Mutations in a helical minibinder against a bacterial PAS domain-containing protein

A tryptophan on a beta strand is the landmark of this site, which spans sheet and helix on a bacterial PAS domain-containing protein. The structures and binding outcomes described here are all computational predictions, not measurements.

Target sequence: MSIVSRAIPAKYNGIERRGLMDALDASQSLVWFDGAGVIVDANANALRLFSYGDGDILRQDYFALCGSNSKRILADKREWARISAGDMCHTERSYTAQDGREVWSSVNFAALKNDDGSTRRVLAMFNDMGRFAWKPNDVRWGGY

Starting binder sequence: MSEEEAERLAEEFLEAIRRLPSSPEERELQEAAYRIFERHRNIAVSSDPEEAARQLREFVAEMNRLERRFGRSANRYLNILFRFIANILDR

Initially, binder helix 3 rests Leu56, Arg57 and Val60 against the target's Leu20, Ala23, Leu24 and Gln28. Helix 4 lays Phe82 and Ala86 across the target's sheet, and the binder's Asp90 reaches the target's tryptophan, Trp32, while pairing with its Arg120 and Arg121. Each mutant is compared with its parent, the best design so far, and is set aside unless it improves on it.

The mutant S46Y + E67D + L89F is predicted to bind much worse. The binder's Leu89, at the end of helix 4, lies against target Leu20 and Met21. Phenylalanine keeps Met21 but trades Leu20 for Leu24 and Leu123, and the binder moves, perhaps to accommodate the ring. Binder Tyr46 makes no lasting contact, and Asp67 only grazes target His90.

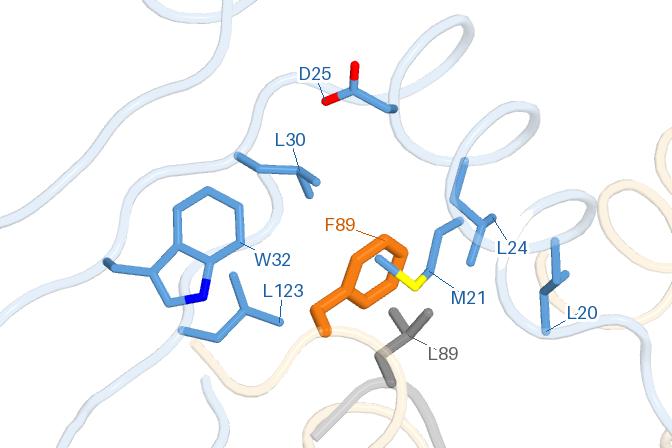
L89F near target Leu20, Met21, Leu24 and Trp32, with the old side chain gray, the new one orange and target residues blue. Dashes in these pictures mark polar contacts in a single prediction; the description keeps to bonds found in a majority of the models.

With I43V + L56F + R91F, predicted affinity is far lower, and the complex cannot be placed reliably. Only binder Leu56 had steady contacts, with target Leu20 and Leu24, making its replacement a plausible but unproven cause.

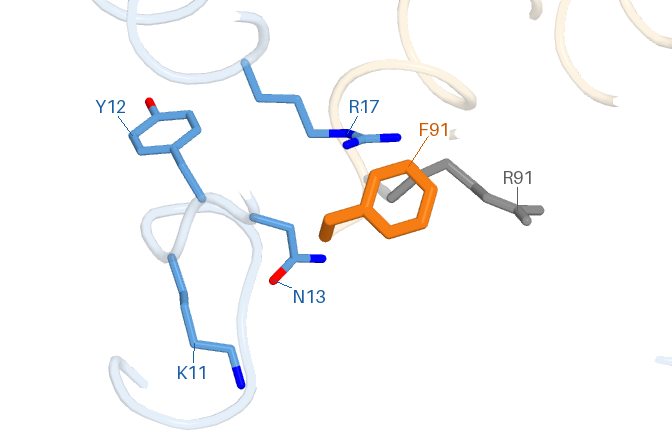
R91F with target Lys11, Tyr12, Asn13 and Arg17.

E67D + R72Q + L89A is expected to hurt. The binder adopts a different orientation, with Asp67 hydrogen-bonding to target His90 and Gln72 away from the interface. Binder Ala89 keeps target Met21 and gains a backbone hydrogen bond to Trp32, but loses Leu20, suggesting that a methyl group covers too little of this greasy patch.

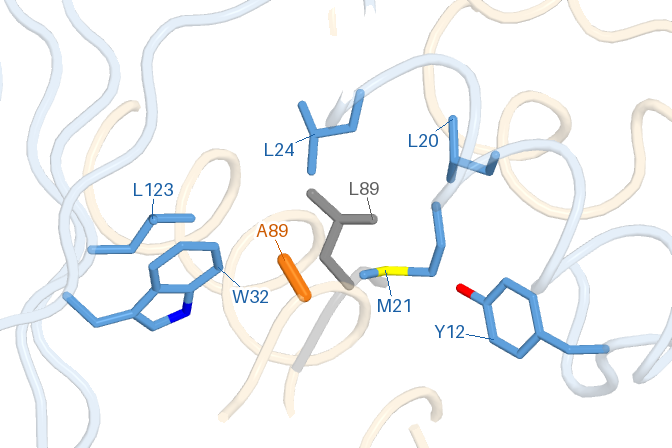
L89A among target Leu20, Met21, Trp32 and Leu123.

The modelled interaction gets weaker with M1L + S47F + R57Q. On helix 3, Gln57 exchanges arginine's packing against target Ala23 for a hydrogen bond to its backbone and a contact with Leu24. Binder Phe47 finds target Arg6, while Leu1 stays free. The binder shifts, and these added contacts do not explain the decline.

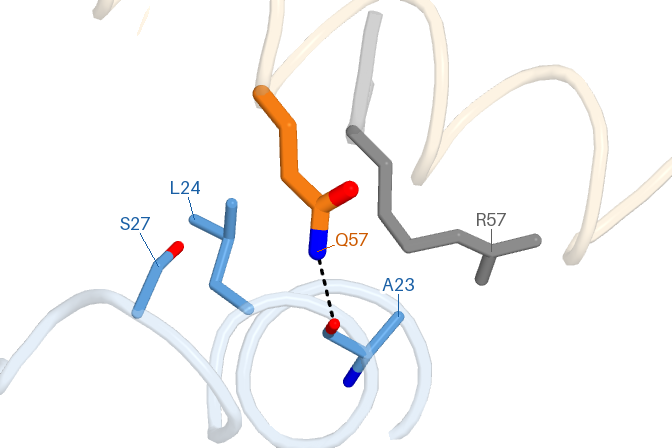
R57Q beside target Ala23, Leu24 and Ser27.

D48G + A86Y + R91M is predicted to bind far worse, with no dependable arrangement of the chains. The binder's Ala86 sits against target Leu112 and Leu123, where a tyrosine may not fit. The other mutations alter loop residues without stable target contacts.

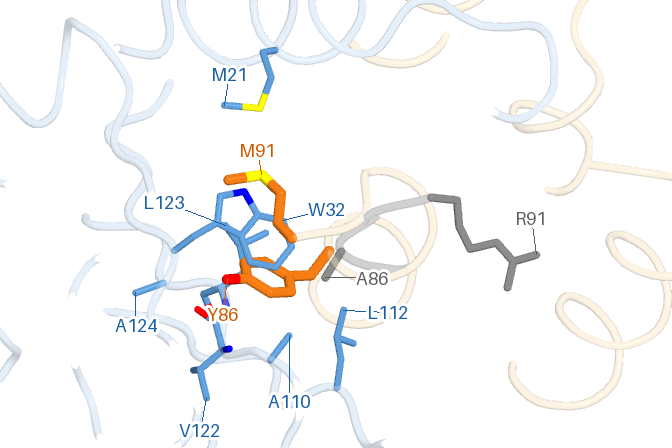
A86Y + R91M laid onto the parent's pose, with target Trp32, Leu112 and Leu123.

For E3Y + N75M + I88L, predicted affinity is higher. On helix 4, Met75 leans on target His90, which asparagine did not engage, plausibly because a longer, nonpolar chain can cover the ring. Binder Leu88 brushes target Leu20, Tyr3 remains unengaged, and a shift brings Val60 onto target Leu24. No single mutation can be credited, and all three enter the new parent.

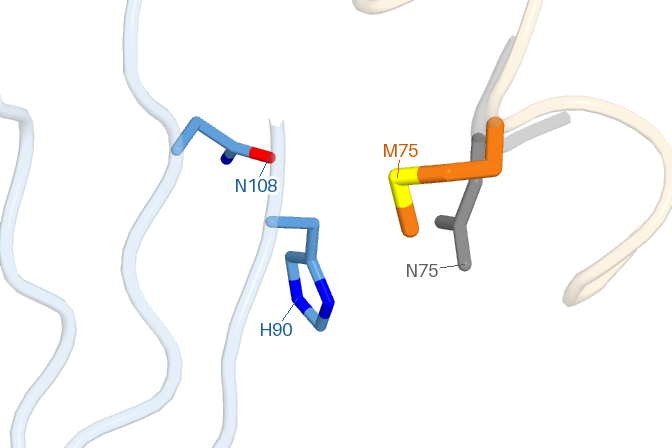
N75M with target His90 and Asn108.

L56K + F82I is expected to hurt badly, and its binding mode is unresolved. Lysine puts a charge where leucine met target Leu20 and Leu24. Isoleucine removes a ring spanning target Asn108, Phe109, Ala110, Leu123 and Met125. Burying a charge is usually costly, but the two effects cannot be separated.

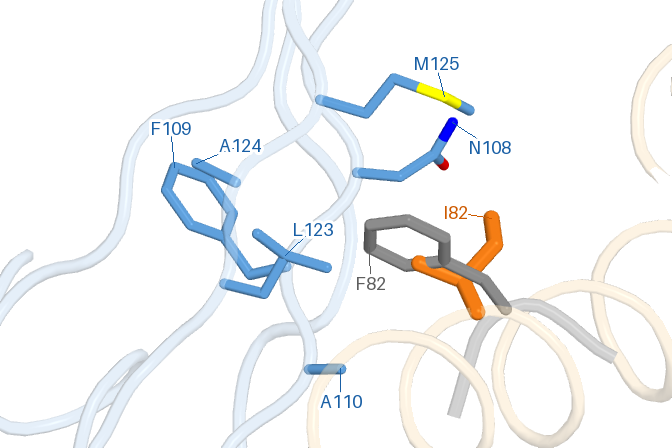
F82I laid onto the parent's pose, with target Asn108, Ala110, Leu123 and Met125.

The modelled interaction becomes much weaker with L56F + E67R + R68E. Binder Phe56 holds target Leu24 but not Leu20, Arg67 only skims target His90, Ser106 and Asn108, and Glu68 contacts nothing steadily. The displaced binder gains contacts elsewhere, but its Val60 leaves target Leu24 and its Leu89 leaves Met21, suggesting a poorer hydrophobic fit.

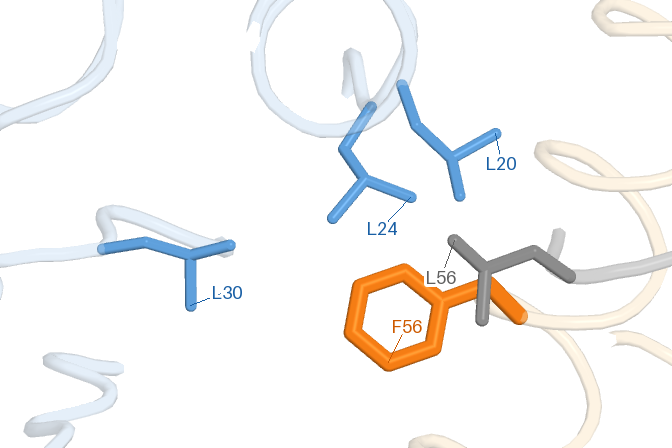
L56F against target Leu20, Leu24 and Leu30.

L89I + D90V is predicted to bind much worse, leaving no trustworthy model of the complex. Valine cannot form the salt bridge from binder Asp90 to target Arg120, and may not replace its contacts with Trp32 and Leu112. Isoleucine also brings a beta branch to the position facing target Leu20 and Met21. Either could contribute.

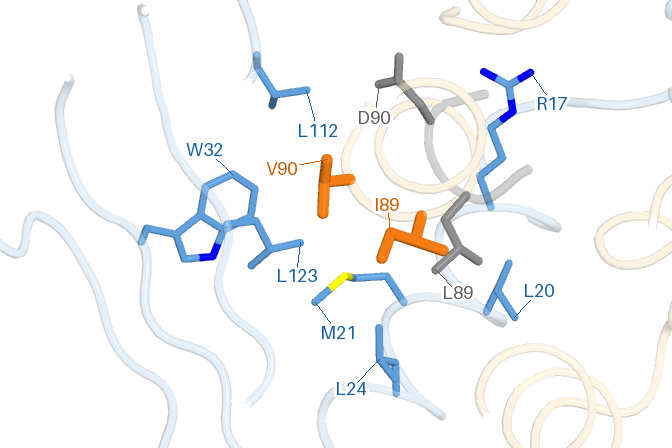
L89I + D90V with target Leu20, Met21, Trp32 and Leu112.

Predicted affinity is far lower for A52L + L89M. Binder Leu52 firms up alanine's faint contact with target Leu20, while Met89 leaves Leu20, retains Met21 and reaches Leu24 and Trp32. The binder shifts and its Asp90 comes off target Trp32, so the longer chains may be unseating their neighbours.

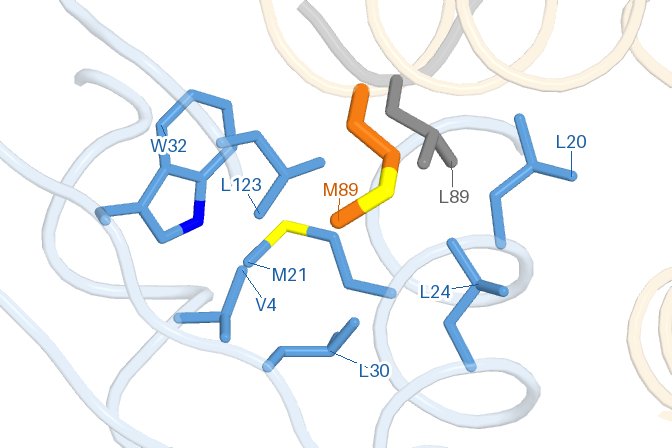
L89M among target Leu20, Met21, Leu24 and Trp32.

A53Q + R57K is expected to hurt considerably. On helix 3, alanine barely reached target Leu20 and Ala23, whereas Gln53 presses against Ala23, and Lys57 keeps arginine's contact with that residue. The binder moves, but the contacts offer no clear reason for so large a drop.

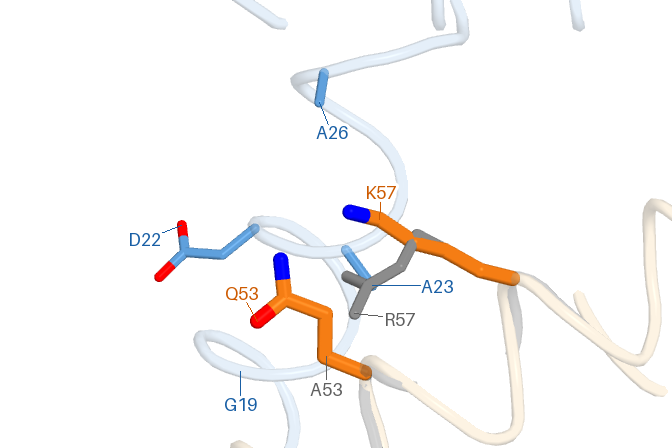
A53Q + R57K near target Asp22, Ala23 and Ala26, with the old binder laid onto the new pose.

The modelled interaction gets stronger with M75Y + F82V. Binder Tyr75 keeps the contact with target His90, now with an aromatic side chain. Val82 retains only target Ala110 and Met125 from phenylalanine's footprint, yet the binder resettles so that its Val60 reaches target Met125 and its Glu67 hydrogen-bonds to target Ser106 and Asn108. The smaller residue may let helix 3 approach the sheet, although neither mutation is tested alone. This mutant becomes the parent.

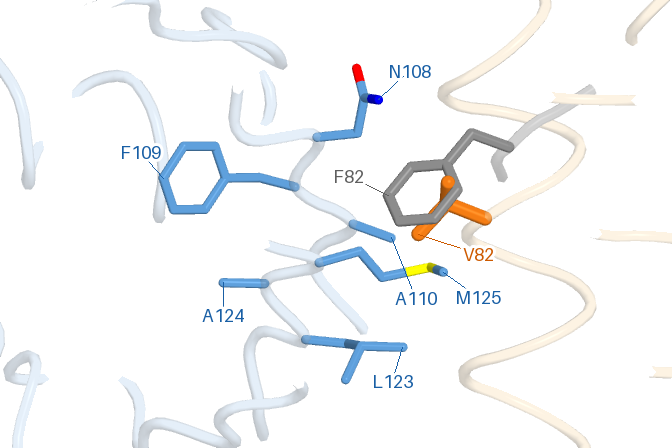
F82V over target Asn108, Ala110, Leu123 and Met125.

S2T + R83Y + L88I is predicted to bind far worse. Binder Tyr83 extends arginine's contact with target Ala110 to Ala111 and Leu112, hydrogen-bonding to the Ala111 backbone. Ile88 sits more firmly on target Tyr12 and Leu20, and Thr2 stays clear. However, the binder shifts, losing its Glu67 hydrogen bonds and Val60's contact with target Met125, which may outweigh those gains.

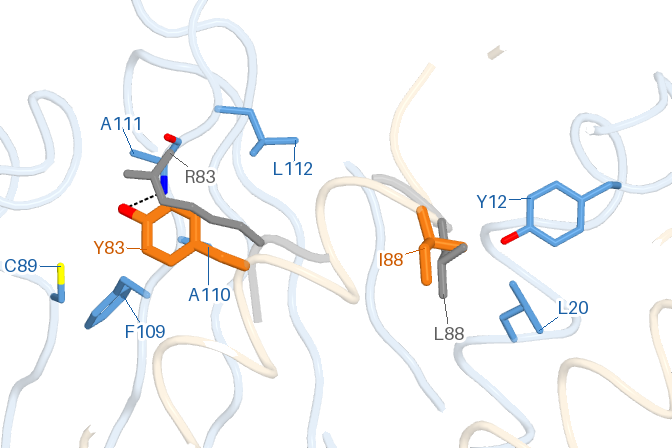
R83Y + L88I with target Tyr12, Leu20, Ala110, Ala111 and Leu112.

With L56F + E67R + N79D, predicted affinity is much lower. Binder Arg67 abandons glutamate's hydrogen bonds and merely grazes target Asn127 and Asp128. Asp79 stays on target Cys89 but loses the bond to the Phe109 backbone, consistent with the removal of asparagine's donor group. Binder Phe56 again misses target Leu20 as the binder moves.

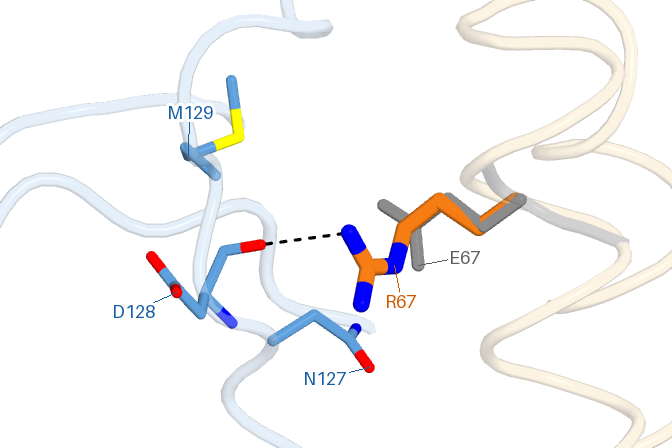
E67R near target Asn127, Asp128 and Met129, with the old binder laid onto the new pose.

F13Y + V45S + L78H is expected to hurt. Binder positions 13 and 45 lack steady target contacts before and after. His78 lightly touches target Asn108, as leucine did, and also Met125. In the shifted complex, binder Glu67 loses its hydrogen bonds and Val60 leaves target Met125, perhaps because the polar ring disturbs this part of the interface.

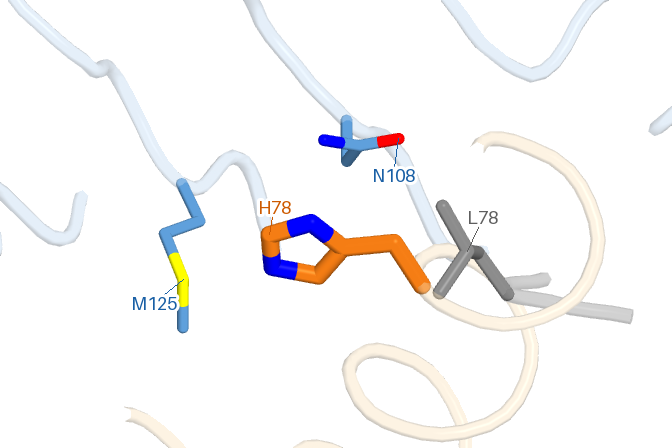
L78H beside target Asn108 and Met125.

The modelled interaction is far weaker for S2T + L56F. Binder Thr2 is off the interface, and Phe56 this time keeps both target Leu20 and Leu24. Nevertheless, the binder shifts, and its Glu67 and Asn79 lose their hydrogen bonds. Every mutant containing L56F is predicted to bind much worse, suggesting that the ring is too bulky here, though it never appears alone.

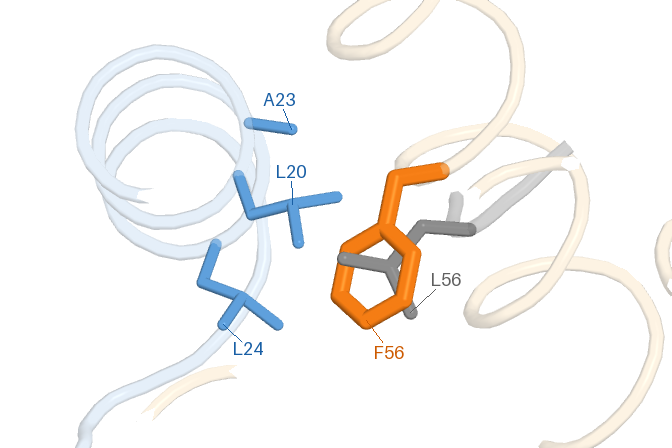
L56F with target Leu20, Ala23 and Leu24.

L9V + N79V + L88I is predicted to bind worse. Binder Val79 still meets target Cys89, but its side chain cannot hydrogen-bond to the Phe109 backbone, and the bonds from binder Glu67 also vanish. Val9 and Ile88 only exchange faint contacts, so the polar losses are the likelier explanation.

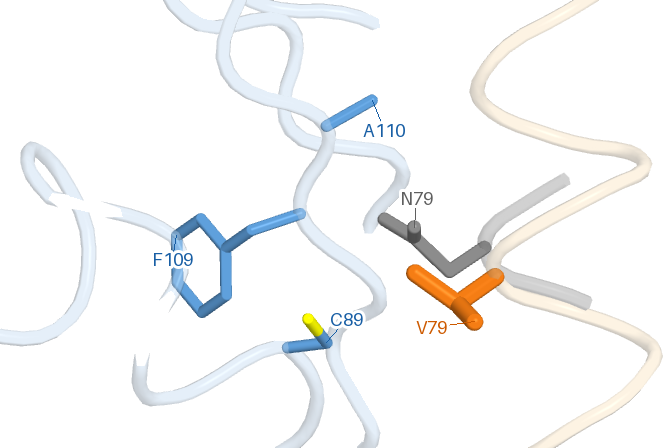
N79V with target Cys89, Phe109 and Ala110.

A44Y + V60I + I85F is expected to hurt severely. Binder Ile60 keeps target Gln28 but loses Leu24 and Met125, Phe85 leaves target Leu123 and Met125 for Leu24, and Tyr44 trades a slight contact with target Tyr12 for Leu20. All three are enlargements and may push the binder out of register, and its Glu67 again loses its hydrogen bonds.

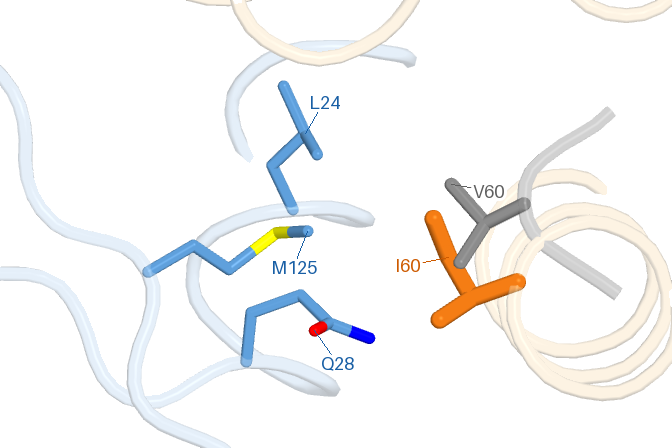
V60I among target Leu24, Gln28 and Met125.

For S2K + L9Y, predicted affinity is essentially unchanged. Where leucine only skimmed target Ile3 and Ile8, binder Tyr9 rests on Ile8 and hydrogen-bonds to the Arg6 backbone. Binder Lys2 brushes target Tyr12. These peripheral contacts apparently add little, and the parent is retained.

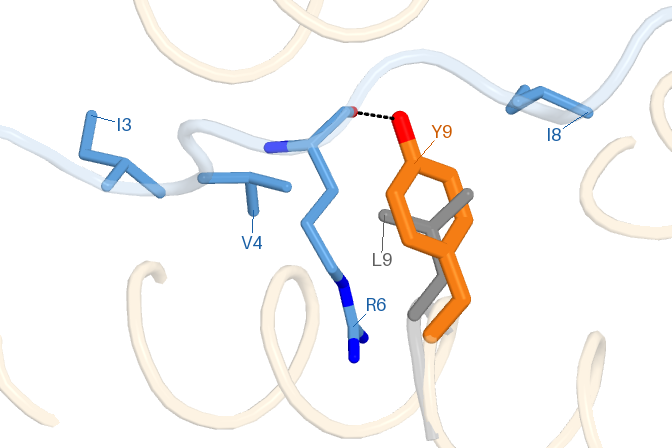
L9Y near target Ile3, Val4, Arg6 and Ile8.

The best design overall is the M75Y + F82V mutant, which differs from the start by E3Y + N75Y + F82V + I88L. It is predicted to bind far better than the starting design, with a confidently modelled interface.

Final binder sequence: MSYEEAERLAEEFLEAIRRLPSSPEERELQEAAYRIFERHRNIAVSSDPEEAARQLREFVAEMNRLERRFGRSAYRYLNILVRFIANLLDR

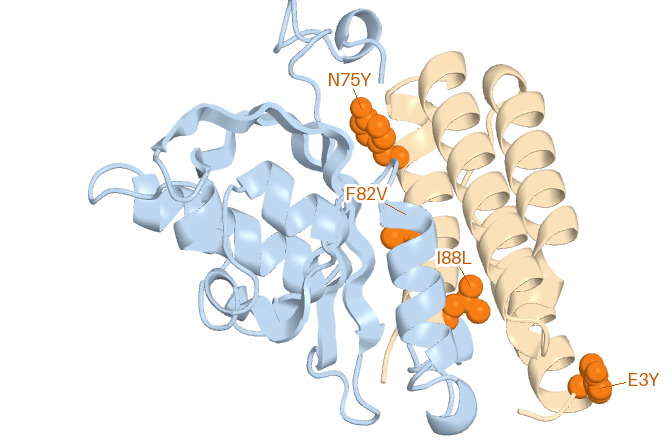
The final complex, with the target pale blue, the binder pale orange and side chains that differ from the start as orange spheres.

The predictions favor a snug, aliphatic face on binder helices 3 and 4, though combined mutations make each positional preference an inference. Binder Leu56 and Leu89 cover the target's Leu20, with Leu56 also meeting Leu24 and Leu89 meeting Met21 and Trp32. Compact residues at binder positions 60, 82, 85 and 86 (valine, valine, isoleucine and alanine) cover target Ala110, Leu112, Leu123 and Met125. Binder Arg57 and Arg83 lie against target Ala23 and Ala110, respectively.

Around this core, the predictions favor a large, mostly nonpolar residue such as tyrosine at binder position 75 for target His90, glutamate at 67 for target Ser106 and Asn108, asparagine at 79 for the target's Phe109 backbone, and aspartate at 90 for target Arg120. They disfavor aromatic rings at binder positions 56, 83, 85, 86 and 89, positive charge at 56 or 67, and added contacts that come at the expense of the hydrogen bonds to the target's sheet.